# A nanobody against the TIGR02301 family protein from Chromatiaceae, step by step

Target, TIGR02301 family protein from Chromatiaceae: MRRIGLAAGLLLAAALAQAEPLDEQTGQLLVNAVEAAYALDLFNSRCRSDQSGRRTDNLNKELVSRFRMTVLDVQDDLFPEGYYRDAQARMQRDFLARLRAMGGCDGAKQARLRDELTRRYDTAMGEIAARP

Starting nanobody, the first baseline (both chains are numbered sequentially): DVQLVESGGGLVQPGGSLRLSCAASESTFSNNFMAWYRQGPGEQRELVAVIFSDGDTAYADSVKGRFTISRDNAKNMVYLLMSNLRPEDTAVYYCNRGNVGPWGQGTQVTVSS

Backbone model:
């Protein structure tokens, strides 16, 4: 029992090394961050004449630095669509439908949509940064 | 959609050098990061190098110190200078915006004696 426990402890250390790969919770955080960056960048592009893509670019720095992934890799590997073109098409469709339902850019500004999108993005970036 | 055309691949001996080029059809290159990927025979596509909108770069460990990514915003070009090439660098190389845009045809690099 105690000798088996010591061998199990050694195997547990090896299991912890094997658990370092992307887990399900971290994968969901990356998906959430990509969606948040996409929506905020698309709002800025569509409603504020800001084509910079700054939020996605900042996210790519974090993804590359910590996970050796780009936003495209997250879309291909972790999104339910399993393919970046389908993931992007869905995100664009969902955002534009939401924007239209709010009465376009003027309605979205009145509803303070940018503030909501900014909070989602900042929360998502903070959650990624808090991961070990 | 931005069209990206890769070129500059070829057959080279081990220890040799190549410069790959990526031509973009849009002029606003500085607003997006750009990446080089590669895919070897029977392998998954692998991120090789990135250049960010602010000019920062990052590299896969397998190519650090041998490959250099750069860009020329006036020409809408991204480059990958590959030095000290090894047989393991044999792959089709692709450039991509890393967040939007389709994959191009790529350019074949073959490192062989």
């Amino acid at each position: 029992m105690r000798r088996i426990g010591l061998a199990a402890g050694l195997l547990l250390a090896a299991a912890l090394a094997q658990a370092e790969p992307l887990d399900e919770q971290t994968g969901q955080l990356l998906v959430n961050a990509v969606e948040a960056a996409y929506a905020l960048d698309l709002f800025n592009s569509r409603c504020r004449s800001d084509q910079s893509g700054r939020r996605t670019d900042n996210l790519n720095k974090e993804l590359v630095s910590r996970f050796r992934m780009t936003v495209l890799d997250v879309q291909d590997d972790l999104f339910p669509e399993g393919y970046y073109r389908d993931a992007q098409a869905r995100m664009q469709r969902d955002f534009l439908a939401r924007l239209r339902a709010m009465g376009g850019c003027d309605g979205a500004k009145q509803a303070r949509l940018r503030d909501e999108l900014t909070r989602r993005y900042d929360t998502a970036m903070g959650e990624i940064a808090a991961r070990p | 959609d931005v069209q990206l055309v890769e070129s500059g691949g070829g057959l080279v001996q081990p220890g040799g050098s190549l410069r790959l080029s990526c031509a973009a059809s849009e002029s606003t290159f500085s607003n997006n990061f750009m990446a080089w990927y590669r895919q070897g025979p029977g392998e998954q596509r692998e991120l090789v190098a990135v250049i960010f909108s602010d000019g920062d770069t990052a590299y896969a460990d397998s190519v650090k110190g041998r490959f250099t990514i750069s860009r020329d915003n006036a020409k809408n070009m991204v480059y990958l200078l590959m030095s000290n090439l090894r047989p393991e660098d044999t792959a089709v190389y692709y450039c991509n915006r890393g967040n939007v845009g389709p994959w191009g045809q790529g350019t074949q690099v073959t490192v062989s004696s």

The structures and binding effects described here were all computed; none was measured.

Step 1. For the binder carrying N32R/F33N/G98F/V100S, the association with the target was predicted to be strongly disfavored relative to the baseline, which stayed unchanged. In CDR1, Phe33 had packed against the target's Asn60 and Thr70, with Asn32 lightly touching Asp57. In CDR3, Gly98 had shared a backbone-to-backbone hydrogen bond with Leu72, and Val100 had grazed Leu72 and Gln88. The mutant could not be placed reliably, so its new contacts are unknown. Asn33 is smaller than Phe and not aromatic, which may have cost packing, but four mutations came together.

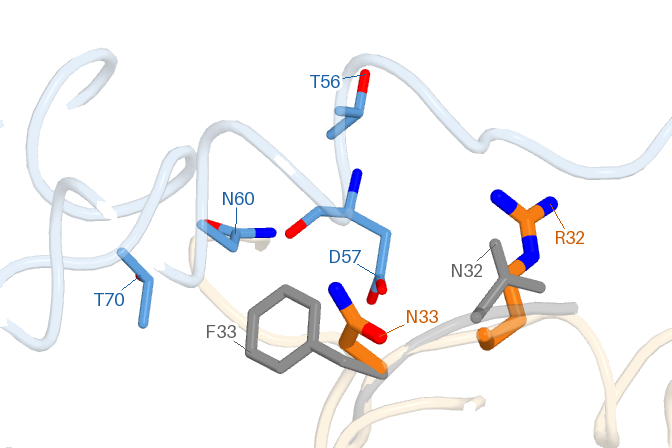
Close-up of F33N/N32R laid onto the earlier design's pose, with the old side chains gray, the new ones orange and the target's Thr56, Asp57, Asn60 and Thr70 blue. These views use one predicted model apiece and draw its polar contacts as dashes; the text goes by what most predictions agree on, which may be fewer bonds.

Step 2. Following N31L/F52Y/N99L, the complex with the target was predicted to be far less stable, and the baseline was kept. Asn31, in CDR1, had no steady contact to lose. Phe52, in CDR2, had packed against the target's Lys61 and Val64. Asn99, in CDR3, had sat against Thr56 and Val71 while its backbone hydrogen-bonded to Gln88. Again the model gave no trustworthy placement. Tyr52 kept the ring but added a polar hydroxyl, perhaps a poorer match for Val64; the three mutations cannot be separated.

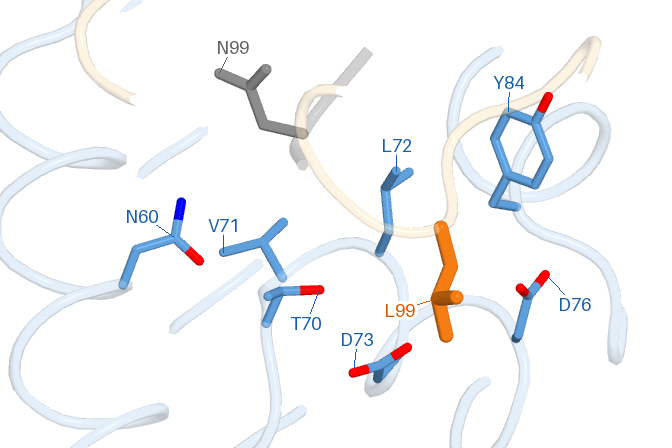
Close-up of N99L laid onto the earlier design's pose, near the target's Val71, Leu72 and Tyr84.

Step 3. With F29I/T57I/V100G, the association of this binder with the target was predicted to improve, and all three mutations entered the baseline. The contacts do not explain why. Position 29 in CDR1 and position 57 in CDR2 had no steady contact before or after. Gly100, in CDR3, touched the target's Leu72 and Gln88 as lightly as Val100 had. Elsewhere, the binder's Ser53 settled against Asp57, while Asn99 lost its packing against Val71.

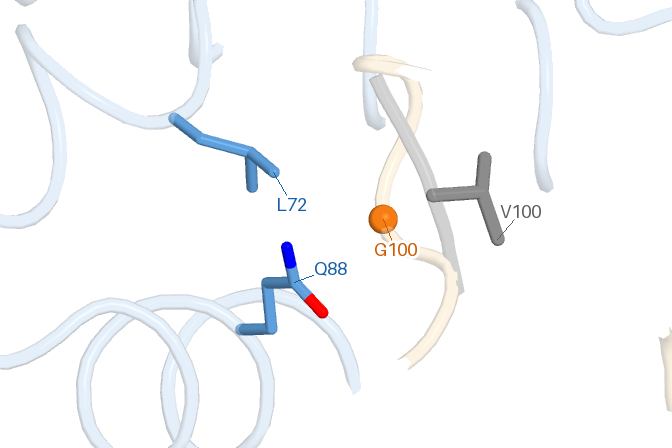
Close-up of V100G, with the old binder laid onto the new pose, beside the target's Leu72 and Gln88.

Step 4. For the binder carrying Y59D/G101E, the association with the target was predicted to be favored over the baseline, so both mutations were carried forward. Asp59, in CDR2, made no steady contact, and neither had Tyr59. In CDR3, Gly101 had only brushed the target's Tyr84; Glu101 hydrogen-bonded to Tyr84 and formed a salt bridge with Arg85. That pairing of opposite charges probably helped. The pose also shifted: Asn32's side chain now hydrogen-bonded to Asp57 and to the backbone of Ser52, and Asn31's backbone to Arg54. Packing of Ser53 on Asp57 and of Asp56 on Lys61 was lost.

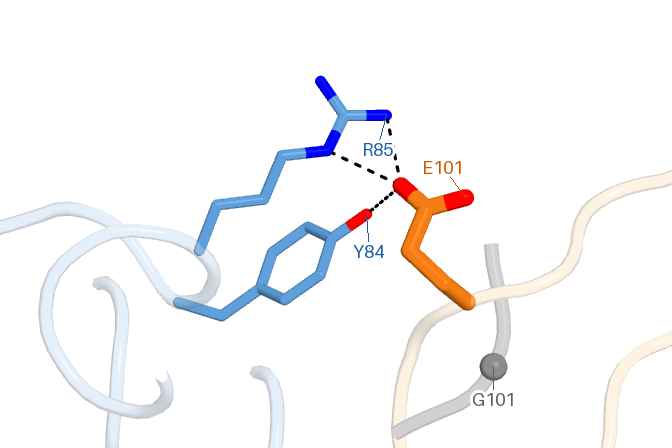
Close-up of G101E beside the target's Tyr84 and Arg85.

Step 5. Following N32Y/F33W, the complex with the target was predicted to be far less stable, and the baseline stood. Both positions are in CDR1. Asn32 had held its two hydrogen bonds, to Asp57 and the backbone of Ser52. Phe33 had packed against the target's Asp57, Asn60, Val64 and Thr70, with a backbone hydrogen bond to Asp57. No reliable placement emerged for the mutant. Both new side chains are larger than the old, so crowding is possible, but the pair cannot be untangled.

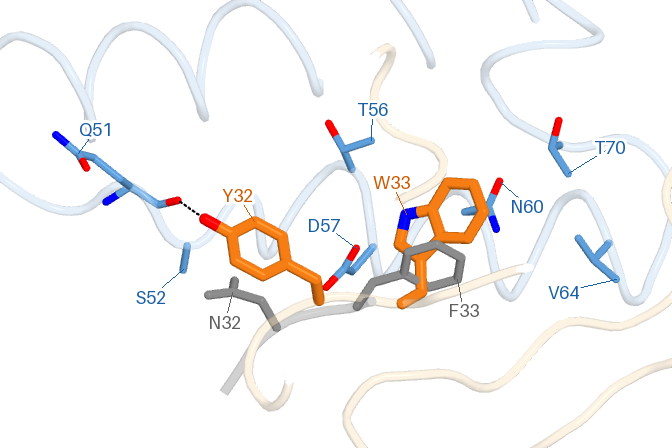
Close-up of F33W/N32Y near the target's Ser52, Asp57, Asn60 and Thr70.

Step 6. With F33W/A58Q, the association of this binder with the target was predicted to deteriorate sharply, leaving the baseline as it was. Phe33 had the same CDR1 contacts as in step 5, while Ala58, in CDR2, had no steady contact with the target. The mutant's position could not be modelled with confidence. Trp is bulkier than Phe and may not have suited this pose, though A58Q could also have contributed.

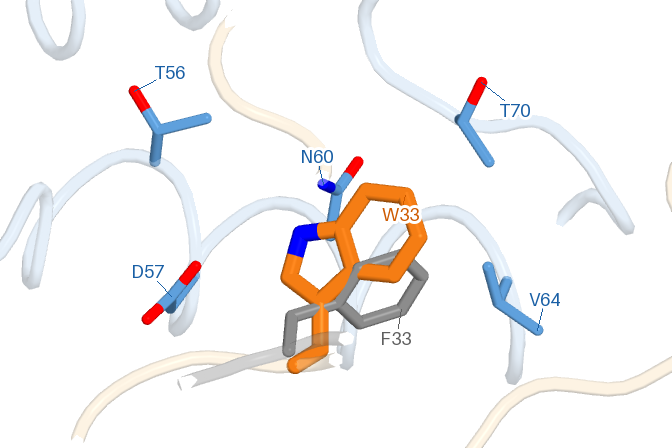
Close-up of F33W laid onto the earlier design's pose, near the target's Asp57, Asn60, Val64 and Thr70.

Step 7. For the binder carrying N32L/F33T/N99D/G100E, the association with the target was predicted to be strongly disfavored relative to the baseline, which was retained. The CDR1 mutations put at risk Asn32's hydrogen bonds and Phe33's packing. In CDR3, Asn99 had offered a backbone hydrogen bond to the target's Gln88, and Gly100 had lightly touched Leu72, Tyr84 and Gln88. The mutant's contacts could not be resolved. Thr33 is much smaller than Phe and lacks its ring, a likely loss of packing, but only one of four changes.

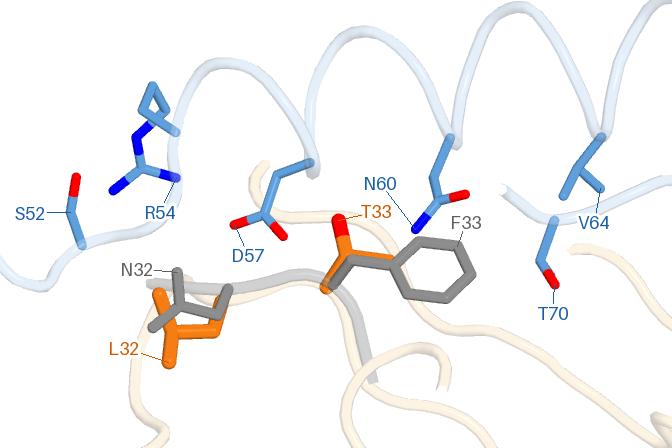
Close-up of F33T/N32L laid onto the earlier design's pose, near the target's Ser52, Asp57, Asn60 and Thr70.

Step 8. Following D54Y/G98V, the complex with the target was predicted to be far less stable, and neither mutation was kept. Asp54, in CDR2, had packed against the target's Lys61 and formed a salt bridge with it. Gly98, in CDR3, had made a backbone hydrogen bond to Asn60. The mutant had no dependable modelled position. Tyr54 has no negative charge to pair with Lys61, a plausible reason for the loss, although G98V was not tested separately.

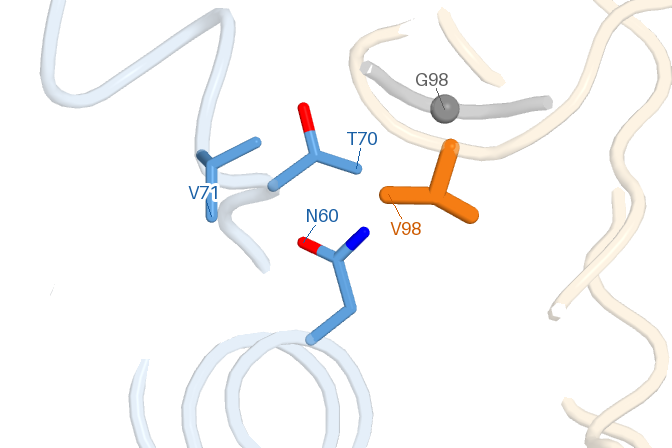
Close-up of G98V laid onto the earlier design's pose, near the target's Asn60, Thr70 and Val71.

Step 9. With N32T/F33W/A58Q, the association of this binder with the target was predicted to deteriorate sharply, so the baseline remained. This was the pair from step 6 with N32T added in CDR1. Asn32 had hydrogen-bonded to the target's Asp57 and the backbone of Ser52, Phe33 had supplied packing, and Ala58 had made no steady contact. Once more the binder could not be placed reliably. Adding Thr32 did not rescue the pair; the contacts do not show why.

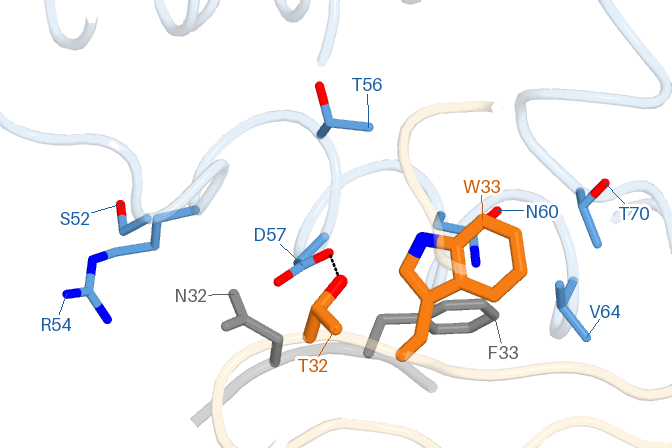
Close-up of F33W/N32T near the target's Ser52, Asp57, Asn60 and Thr70.

Step 10. For the binder carrying F33L/V50Y/F52Y/G100S, the association with the target was predicted to be strongly disfavored relative to the baseline, which did not change. Phe33 in CDR1 and Phe52 in CDR2 had both packed against the target, Phe52 on Lys61 and Val64. Val50, also in CDR2, had lightly touched Val64, and Gly100, in CDR3, had skimmed Leu72, Tyr84 and Gln88. The new contacts could not be determined. Leu33 stayed hydrophobic but lost the aromatic ring, which may have mattered among the four changes.

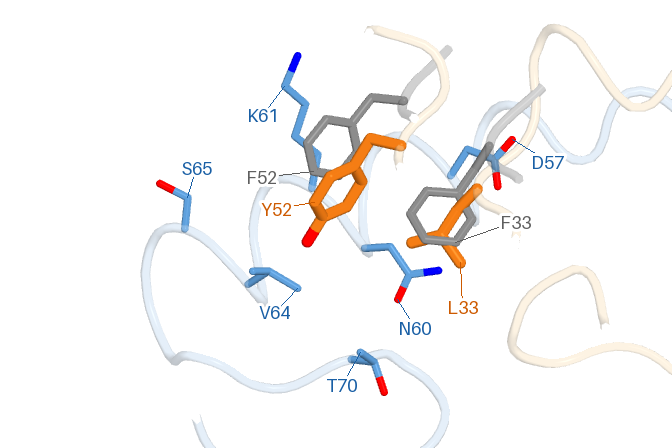
Close-up of F33L/F52Y near the target's Asp57, Asn60, Lys61, Val64 and Thr70.

Step 11. Following N32R/R97N/G98A, the complex with the target was predicted to be less stable, and the baseline was kept. This time the contacts could be read. Arg32, in CDR1, kept the hydrogen bond to the backbone of Ser52 and gained a salt bridge with Asp57. In CDR3, however, Asn97 lost Arg97's own salt bridge with Asp57 and hydrogen bond to the Ser52 backbone. Ala98 packed against Thr70, and its backbone bonded to Leu72 instead of Asn60. Glu101 also lost its contacts with Tyr84 and Arg85. Moving the positive charge from 97 to 32 apparently did not compensate for these losses.

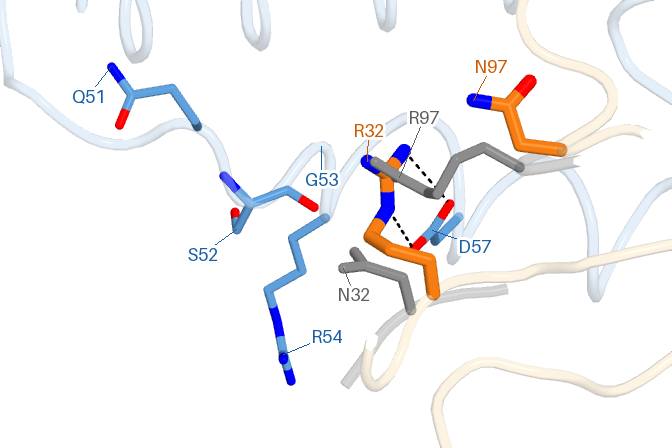
Close-up of N32R/R97N near the target's Ser52, Arg54 and Asp57.

Step 12. With N32I/I57L/A58E/D59Y, the association of this binder with the target was predicted to deteriorate, and the baseline held. In CDR1, Ile32 only grazed the target's Asp57, where Asn32 had made hydrogen bonds; a hydrocarbon side chain cannot make them. The three CDR2 positions had lacked steady contacts. Glu58 gained a salt bridge with Arg68 and packed against Val64, Tyr59 gained a backbone hydrogen bond to Arg68, and Leu57 gained nothing. The new contacts did not bring a better predicted result.

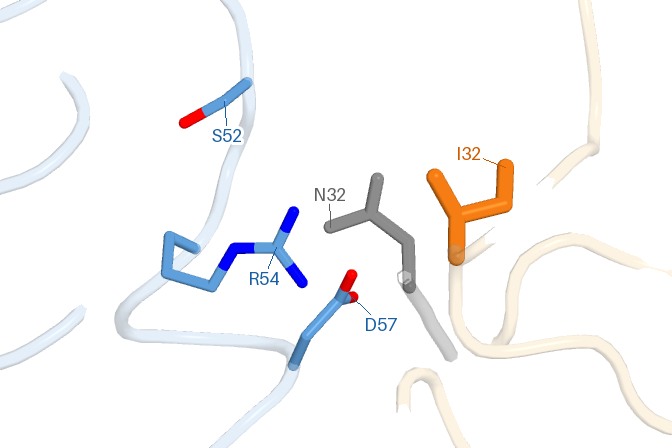
Close-up of N32I near the target's Ser52, Arg54 and Asp57.

Step 13. For the binder carrying D56N/N99S, the association with the target was predicted to be disfavored relative to the baseline, which again stayed in place. Asp56, in CDR2, had formed a salt bridge with the target's Lys61; Asn56, being neutral, could not, and made no steady contact. That is a likely contributor. Ser99, in CDR3, kept the backbone hydrogen bond to Gln88. Asn32, though unmutated, lost its hydrogen bonds to Asp57 and the Ser52 backbone.

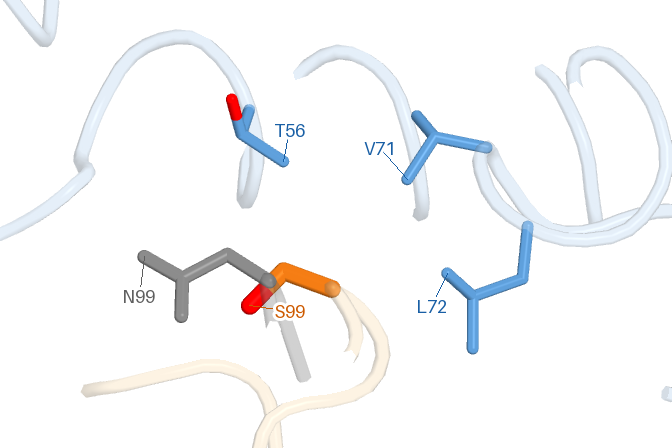
Close-up of N99S near the target's Thr56, Val71 and Leu72.

Step 14. Following I29S/F33W/S53Y/G100N, the complex with the target was predicted to be more stable, and all four mutations joined the baseline. In CDR1, Ser29 made no steady contact, as before, while Trp33 packed against the target's Asn60, Thr70 and Val71. In CDR2, Ser53 had only skimmed the surface; Tyr53 packed against Arg54 and Asp57 and hydrogen-bonded to Asn58. In CDR3, Asn100 replaced Gly100's light touches with hydrogen bonds to Arg85 and, through its backbone, Gln88. The pose shifted, costing Arg97's salt bridge with Asp57 but adding contacts from Tyr37 to Asp73. The larger, partly polar Tyr53 probably helped, but no mutation was isolated.

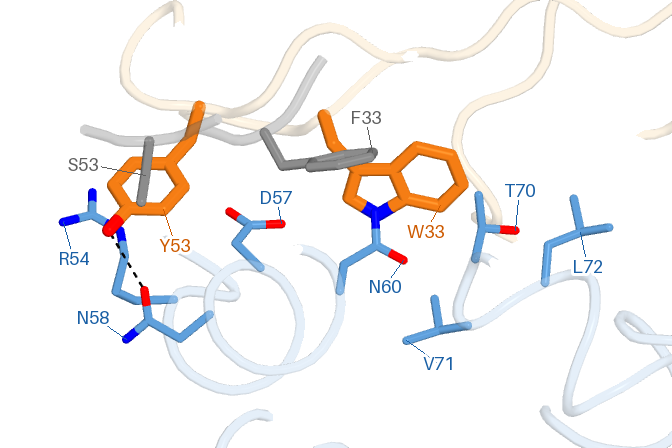
Close-up of F33W/S53Y near the target's Arg54, Asp57, Asn58, Asn60, Thr70 and Val71.

Step 15. With W33H/N96Y, the association of this binder with the target was predicted to deteriorate sharply, and the baseline was left alone. Trp33, in CDR1, had packed against the target's Asn60, Thr70 and Val71. Asn96, in CDR3, had packed against Leu72 and hydrogen-bonded to Tyr84. The mutant gave no reliable placement. His33 has a smaller ring than Trp and may have covered less surface, but N96Y changed at the same time.

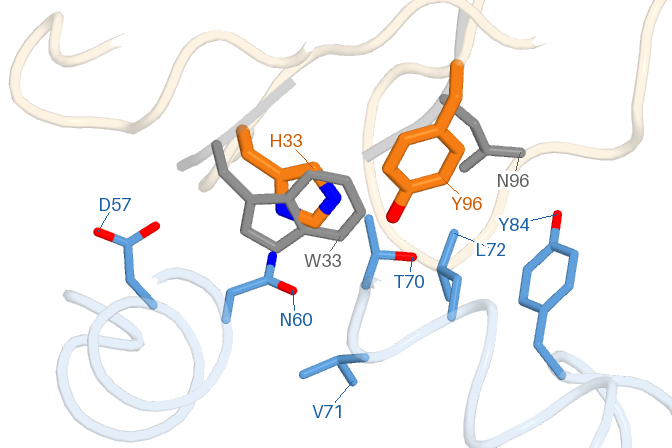
Close-up of W33H/N96Y near the target's Asn60, Thr70, Val71, Leu72 and Tyr84.

The overall best design was the one from step 14, predicted to bind far better than the starting nanobody. It differed by F29S/F33W/S53Y/T57I/Y59D/V100N/G101E.

Final nanobody: DVQLVESGGGLVQPGGSLRLSCAASESTSSNNWMAWYRQGPGEQRELVAVIFYDGDIADADSVKGRFTISRDNAKNMVYLLMSNLRPEDTAVYYCNRGNNEPWGQGTQVTVSS

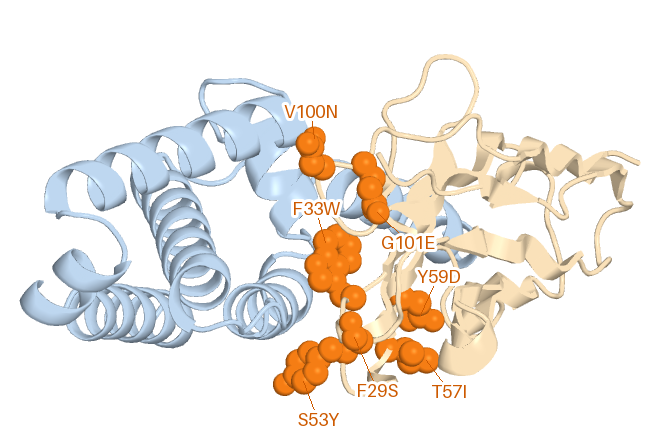
The whole final complex, with the target pale blue, the binder pale orange and the side chains that differ from the start shown as orange spheres.

What this target wants from a binder

The predictions favor a large aromatic side chain at position 33, facing the target's Asn60, Thr70 and Val71. Asn, Thr, Leu and His there all appeared in losing combinations. Trp did too, three times, before it succeeded alongside I29S/S53Y/G100N, so its value seems to depend on context. Phe52 is best left as it is, since Tyr appeared in two failed combinations, while Tyr53 suits the neighboring patch of Arg54, Asp57 and Asn58.

Negative charge is favored opposite the target's basic residues: Asp54 and Asp56 for Lys61, and Glu101 near Arg85, although Glu101's modelled contact in the final design was a backbone hydrogen bond to Tyr84. Asn100 adds polar contacts with Arg85 and Gln88.

The predictions caution against adding a side chain at Gly98, where Phe, Val and Ala all featured in losing sets, and against replacing Asn32 or Asn99, whose substitutes all did too. Most of these mutations were tested in groups, so each lesson is a lead to test singly, not a settled rule.